# Reading a nanobody interface, mutation by mutation

Our starting design is a nanobody set against a bacterial DUF2249 domain-containing protein. Every structure and every effect on binding here is computed, and none has been tested experimentally.

Target: MILDNRGLEPPQPMMRTLAALETLKDGETLTIINDRRPMFLYEQLDELGYSYETAERNDGSFQITITKG

Starting nanobody: EVQLVESGGGLVQPGGSLRLSCAASGFSISTSVMSWVRQAPGKGLEWIGRILFGGYVKYNPSLKSLVTISRDNSKNTLYLQMNSLRAEDTATYYCAKHDLRYWYPSIDVGGIEYWGQGTTVTVSS

The predicted pose of the binder on its target:
């Protein structure tokens, strides 16, 4: 599942991401595209027990791949 | 207009308890990341804790046993409960709203876009 958050104002990227994660089953992934590194989302993911990897895209945006478990 | 108004400070005896309130307006605390921060006289800022989406709270480990952060979304109000207060807890206490666009690695007191005026707590016998 891919969720493009570019161009959106707070709190929309975080709200959309957390809502999508509620539908995620074990072993499934959510990939988001954000304008900036979402430092407070990382803290939330840590508390919820998700893992994530971040990669910078060619356009300067960030791709975060989130996995439950 | 975003406003944060702390209240509940004052003089308290050592070993006492105190609950601080932060009334927020101009935004919804239920979709915000907010912190309590304190500053003792002549000292730097010390982060107390942060409430996340869904009501999860992360605490400064050195303060975790002494404080509880909570909120009441219907009153748009954030709370800080402090117990077993000591003289070293004397400080000005601030409620703060984080900017979710903040991207620096250290987030304790980082990325705060709005500060309350502070409420002063004095612990003295």
């Amino acid at each position: 599942m891919i969720l493009d958050n570019r161009g959106l104002e707070p709190p929309q990227p975080m709200m959309r991401t957390l809502a999508a994660l509620e539908t995620l089953k074990d072993g499934e992934t959510l990939t988001i595209i954000n304008d900036r590194r979402p430092m407070f989302l990382y803290e939330q993911l840590d508390e919820l027990g998700y893992s994530y990897e971040t990669a910078e895209r060619n356009d300067g945006s960030f791709q975060i791949t989130i996995t439950k478990g | 207009e975003v406003q944060l108004v702390e209240s509940g400070g004052g003089l308290v005896q050592p070993g006492g308890s105190l609950r601080l309130s932060c009334a927020a307006s101009g935004f919804s605390i239920s979709t915000s990341v907010m912190s309590w921060v304190r500053q003792a006289p002549g000292k730097g800022l010390e982060w107390i804790g942060r409430i996340l989406f869904g009501g999860y709270v992360k605490y400064n480990p050195s303060l975790k046993s002494l404080v509880t952060i909570s909120r009441d979304n219907s009153k748009n109000t954030l709370y800080l409960q402090m117990n077993s207060l000591r003289a070293e807890d004397t400080a000005t206490y601030y409620c703060a709203k984080h900017d979710l666009r903040y991207w620096y690695p250290s987030i304790d007191v980082g990325g705060i876009e709005y500060w309350g005026q502070g409420t002063t707590v004095t612990v003295s016998s």

Numbering runs sequentially along each chain, with no antibody scheme. The binder's CDR1 loop touches target P11, M15 and F40. CDR2 lies against helical residues, including target L18, E43 and Q44, while CDR3 covers target F40 and reaches the loops bearing E9, P10 and R37. Each mutant is built on, and compared with, the best design so far: the incumbent.

## 1. F53W

Checked in silico, F53W looks like a downgrade. In CDR2, F53 nestles against target P11, M14 and L18 and makes a backbone hydrogen bond to Q44. Tryptophan may be too large for that space, though the mutant has no reliable pose to confirm it.

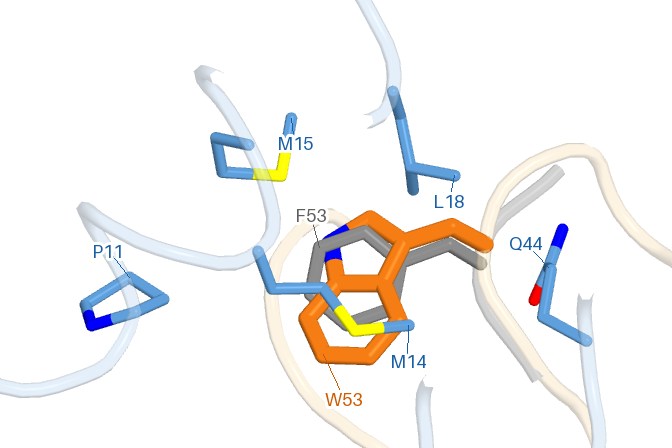
F53W near target P11, M14, L18 and Q44, with the old side chain gray, the new one orange and target residues blue. These views use one predicted model apiece and draw its polar contacts as dashes; the text counts only contacts that most of the models share.

## 2. H98F and W103F

Next come H98F and W103F, giving a binder predicted to be looser than the incumbent. In CDR3, H98 rests on target F40 and W103 on target R37. The mutant cannot be placed with confidence, and either change could be responsible.

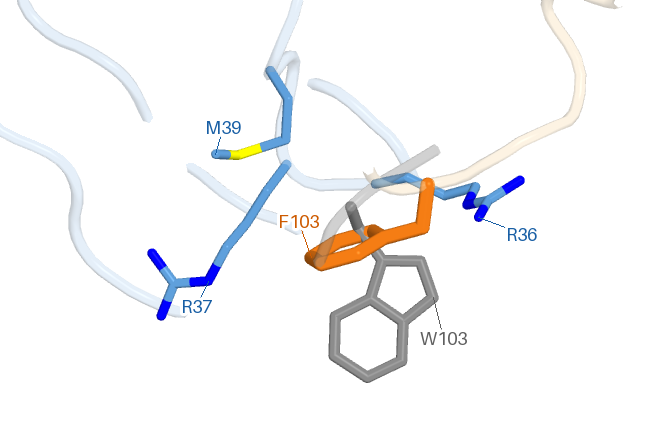
W103F beside target R36, R37 and M39.

## 3. R101L

R101L is flagged as probably looser in the model. R101, in CDR3, forms a salt bridge with target E9 and leans on P10. The new pose is uncertain, but leucine cannot pair with a charge, a plausible cause of the loss.

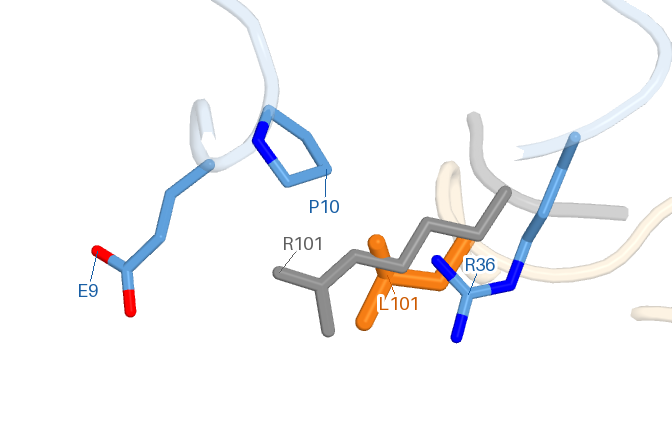
R101L beside target E9, P10 and R36.

## 4. W103S

Carrying W103S, the binder is predicted to be far stronger, and it becomes the incumbent. Tryptophan lay against target R37, whereas serine only grazes R36, R37 and M39. Those contacts don't explain the gain, though shedding bulk may let CDR3 settle more comfortably.

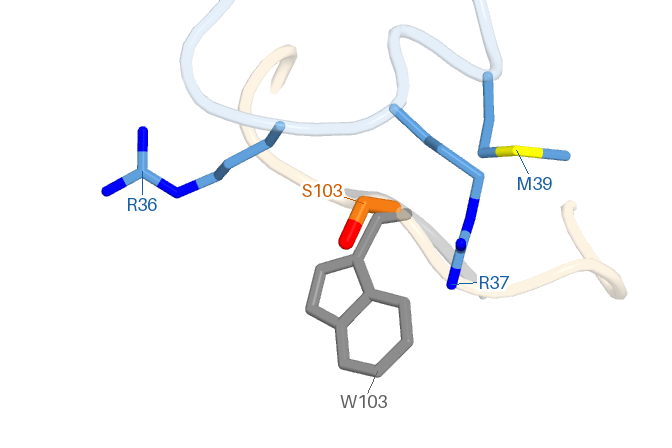
W103S beside target R36, R37 and M39.

## 5. F53V and L100Y

In silico, F53V with L100Y looks like a major downgrade. F53 covers target M14 and L18, while L100 in CDR3 fits among target P10, P11, M14 and F40. No dependable pose emerges. Valine could leave a gap or tyrosine could crowd its nonpolar site, and the pair cannot tell us which.

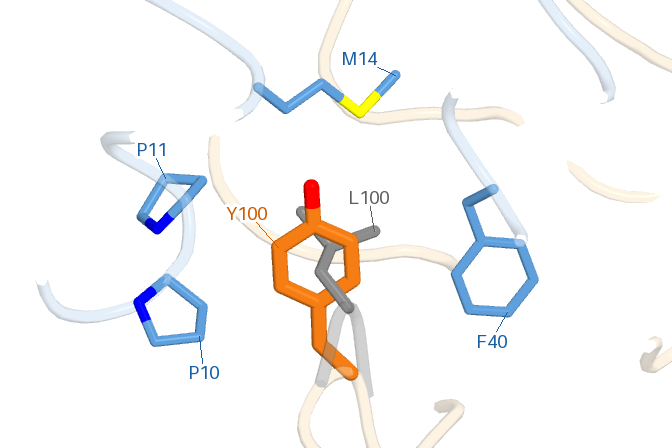
L100Y among target P10, P11, M14 and F40.

## 6. Y56K and R101W

Evaluated together, Y56K and R101W give a far looser predicted binder. Y56 in CDR2 lies on target E47 and L48. R101 pairs with target E9, despite sitting near the like-charged R36. Losing that salt bridge is one suspect, but two changes and an uncertain pose leave the cause open.

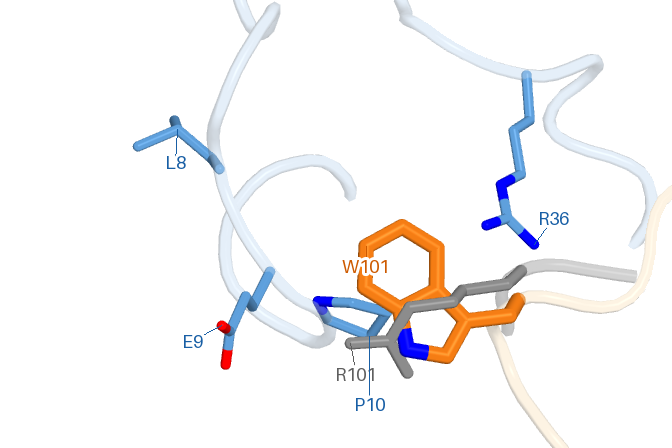
R101W beside target L8, E9, P10 and R36.

## 7. G54L

The prediction flags G54L as probably tighter, and it joins W103S in the incumbent. Glycine at this CDR2 position made no lasting contact. Leucine reaches target L18, Q44 and L48 and adds a backbone hydrogen bond to Q44. Covering two target leucines with a nonpolar side chain likely helps.

Elsewhere, F53 picks up target M15 and K58 gains a salt bridge to target E43, while T31 and L100 lose target M15 and M14, respectively.

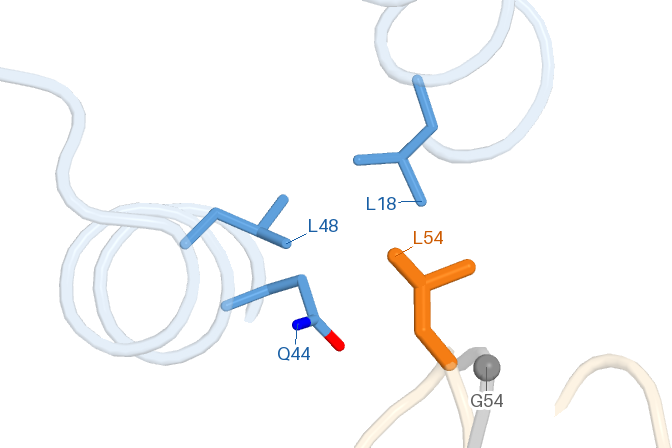
G54L beside target L18, Q44 and L48.

## 8. R101Y

With R101Y, the binder is expected to be far weaker. Tyrosine keeps the contacts with target P10 and R36 and even hydrogen-bonds to the backbone of L8, but the E9 salt bridge is gone. Together with R101L, this suggests that packing cannot stand in for positive charge here.

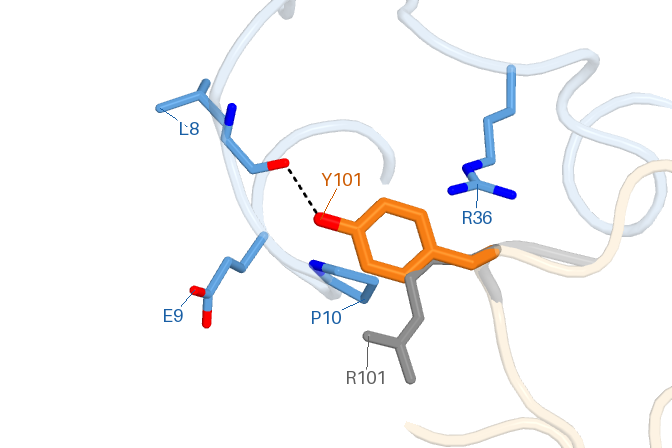
R101Y beside target L8, E9, P10 and R36.

## 9. Y56H and V109L

Checked computationally, Y56H with V109L looks like an upgrade, and both are carried forward. Histidine stays against target E47, gives up L48 and adds a hydrogen bond to Q44, while binder K58 loses its salt bridge to target E43. Position 109 in CDR3 has no persistent contact before or after. The new hydrogen bond is an appealing explanation, but neither mutation is tested alone.

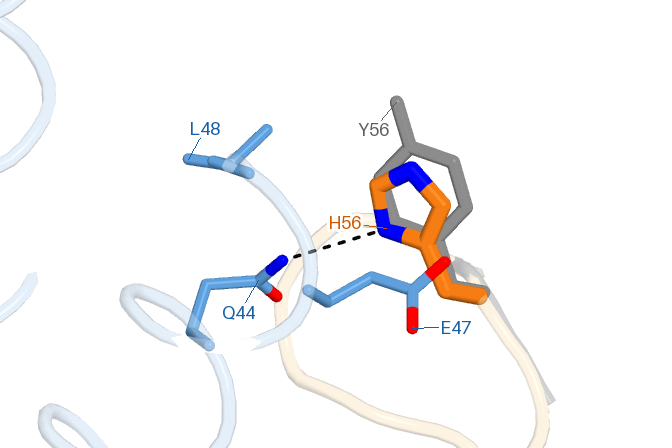
Y56H beside target Q44, E47 and L48.

## 10. T31F

The mutation under evaluation is T31F, and predicted binding is about as tight as before, so the incumbent stays. Both side chains at this CDR1 position touch target P11 and M15. The larger ring finds no new partner.

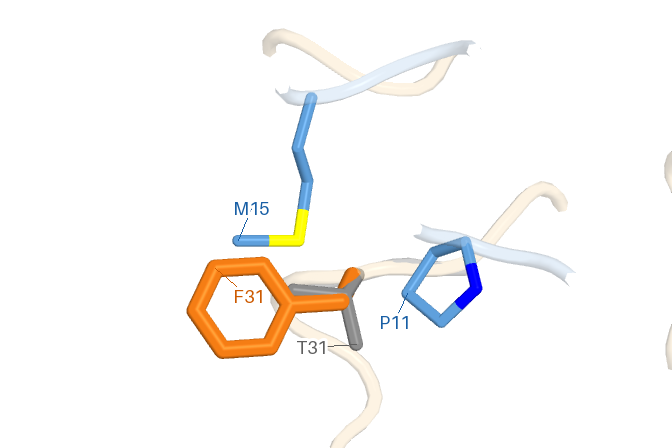
T31F beside target P11 and M15.

## 11. Y104N

Y104N is probably indistinguishable from the incumbent in the model, and is set aside. Tyrosine and asparagine alike only brush target M39, so this CDR3 side chain seems to contribute little.

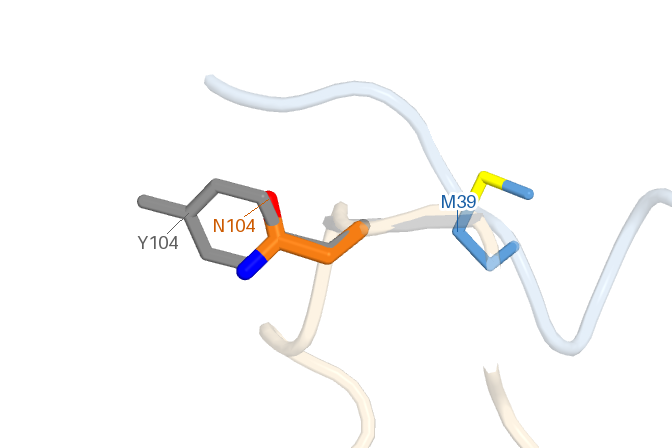
Y104N near target M39.

## 12. L54D and G110N

Carrying L54D and G110N, the binder is predicted to be far weaker and has no trustworthy pose. L54 sits against target L18, Q44 and L48, while G110 in CDR3 skims target F40. Aspartate would bring charge into a largely nonpolar patch, and asparagine might not fit where glycine does. Either could hurt.

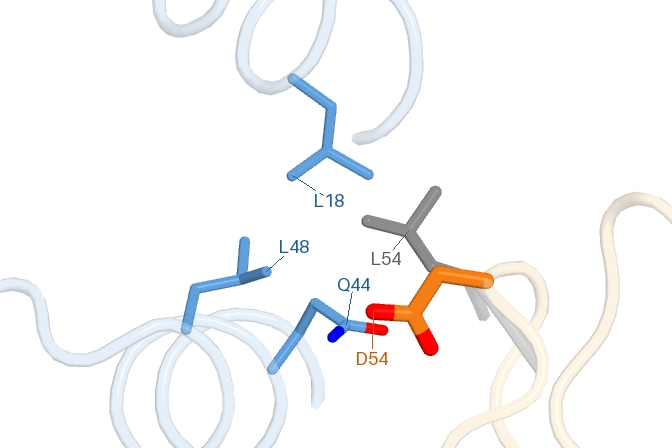
L54D, laid onto the earlier design's pose, beside target L18, Q44 and L48.

## 13. T31S

In silico, T31S looks like a wash, and threonine stays. Serine keeps target P11 and lets go of M15 at no evident cost. With phenylalanine also tolerated, size appears to matter little here.

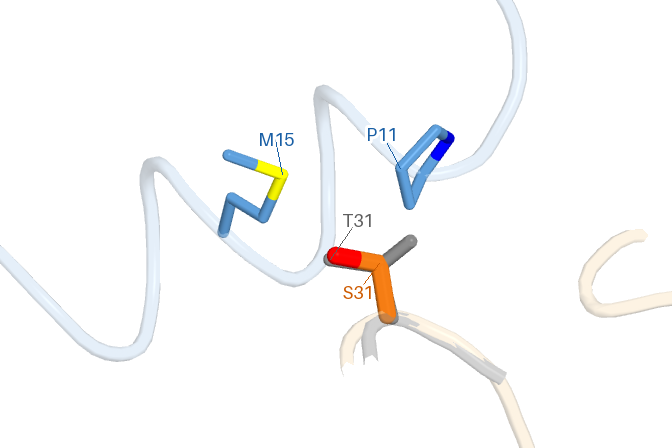
T31S beside target P11 and M15.

## 14. L52F and I107S

Now L52F and I107S are evaluated, and the computed binding is far looser. In CDR2, phenylalanine keeps leucine's contacts with target E43 and Q44 but loses E47. In CDR3, serine gives up isoleucine's hold on target M39, F40 and E43.

Binder F53 and L54 also lose their backbone hydrogen bonds to target Q44, and L54 no longer rests on it, although H56 gains a hydrogen bond to target E47. A displaced CDR2, lost CDR3 packing or both could explain the drop.

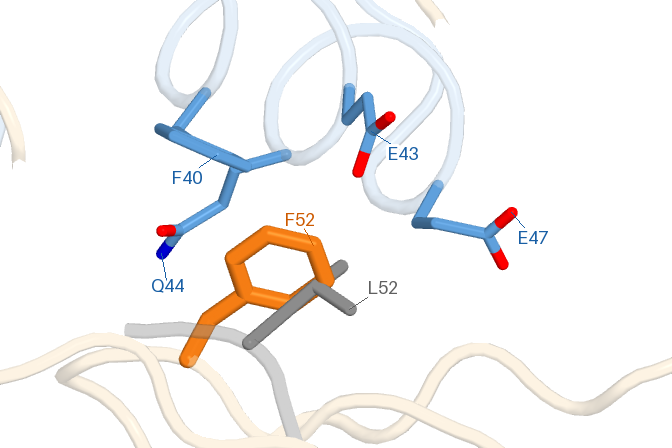
L52F beside target F40, E43, Q44 and E47.

## 15. R50T

R50T is flagged as probably looser by the prediction. R50, in CDR2, lies on target F40 and forms a salt bridge with E43, and threonine reaches neither. Binder L52 and I107 also lose target E47 and M39, respectively. K58 gains salt bridges to target E43 and E47, but these apparently cannot replace arginine's mix of charge and packing.

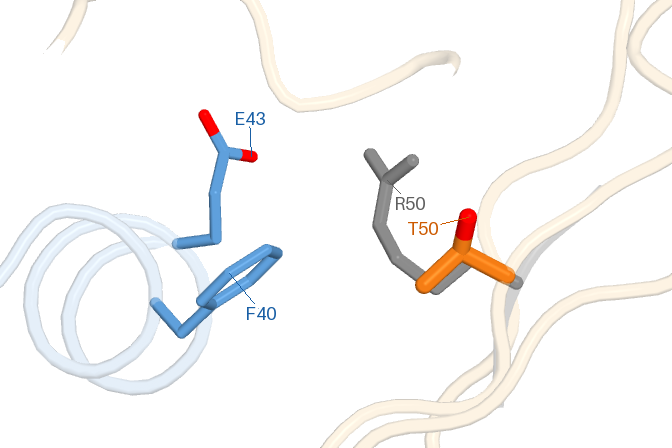
R50T beside target F40 and E43.

## 16. R50P

With R50P, the binder is expected to be far weaker, and its placement is unresolved. Like threonine, proline cannot reproduce arginine's interactions with target F40 and E43. It also constrains the backbone and removes an amide hydrogen, which may explain the steeper fall.

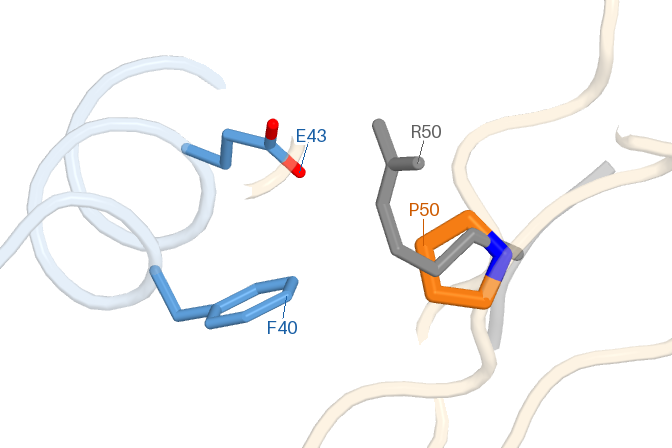
R50P beside target F40 and E43.

## 17. L54S

Checked in silico, L54S looks like a downgrade. Serine keeps the backbone hydrogen bond to target Q44 and adds another through its side chain, while binder H56 loses its own bond to Q44. Leucine's packing against target L18, Q44 and L48 disappears. As the comparison with glycine suggested, nonpolar bulk seems to be what counts.

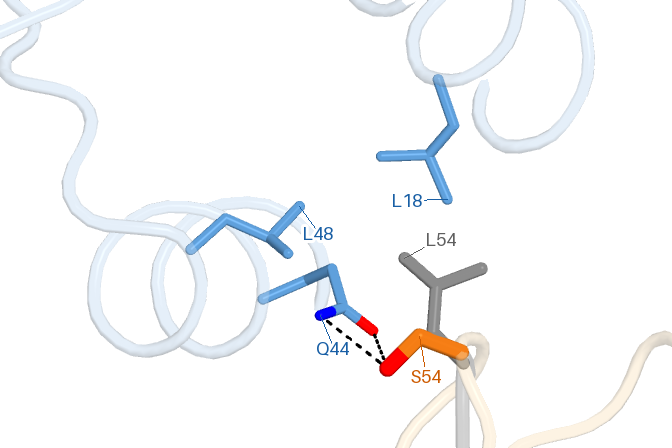
L54S beside target L18, Q44 and L48.

## 18. V33F

Evaluating V33F gives a binder predicted to be about as tight as the incumbent, which stays. Valine in CDR1 touches target F40, and phenylalanine reaches M14 as well. Meanwhile binder I107 loses target M39, so gain and loss may cancel.

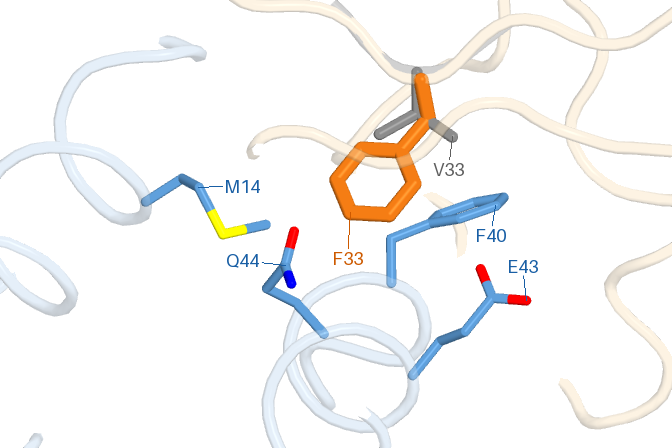
V33F beside target M14, F40, E43 and Q44.

## What this target wants

The best design overall carries W103S, G54L, Y56H and V109L. Its modeled interface is confident, and it is predicted to bind far better than the start.

Final nanobody: EVQLVESGGGLVQPGGSLRLSCAASGFSISTSVMSWVRQAPGKGLEWIGRILFLGHVKYNPSLKSLVTISRDNSKNTLYLQMNSLRAEDTATYYCAKHDLRYSYPSIDLGGIEYWGQGTTVTVSS

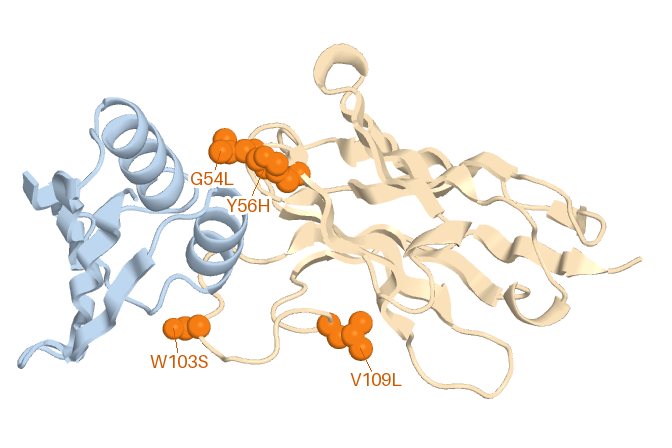
The final complex, with the target pale blue, the binder pale orange and side chains that differ from the start as orange spheres.

The predictions favor well-fitted nonpolar side chains at the center. Binder F53 covers target P11, M14, M15 and L18, and L54 spans target L18 and L48. Binder V33, H98, L100, Y102 and I107 surround target F40. Target Q44 takes hydrogen bonds from H56 and through backbone contacts at 53 and 54, with L52 alongside.

They also favor two arginines, R50 paired with target E43 and R101 with target E9. At 103 they prefer a small serine, which in the final model hydrogen-bonds to the backbone of target R37. Binder positions 31, 33 and 104 tolerate the substitutions tried.

On these predictions, avoid replacing either arginine with an uncharged residue, putting tryptophan at 53 or 103, or leaving 54 small or polar. Treat changes at 52, 98, 100, 107 and 110 with caution, remembering that each fared poorly only as half of a pair.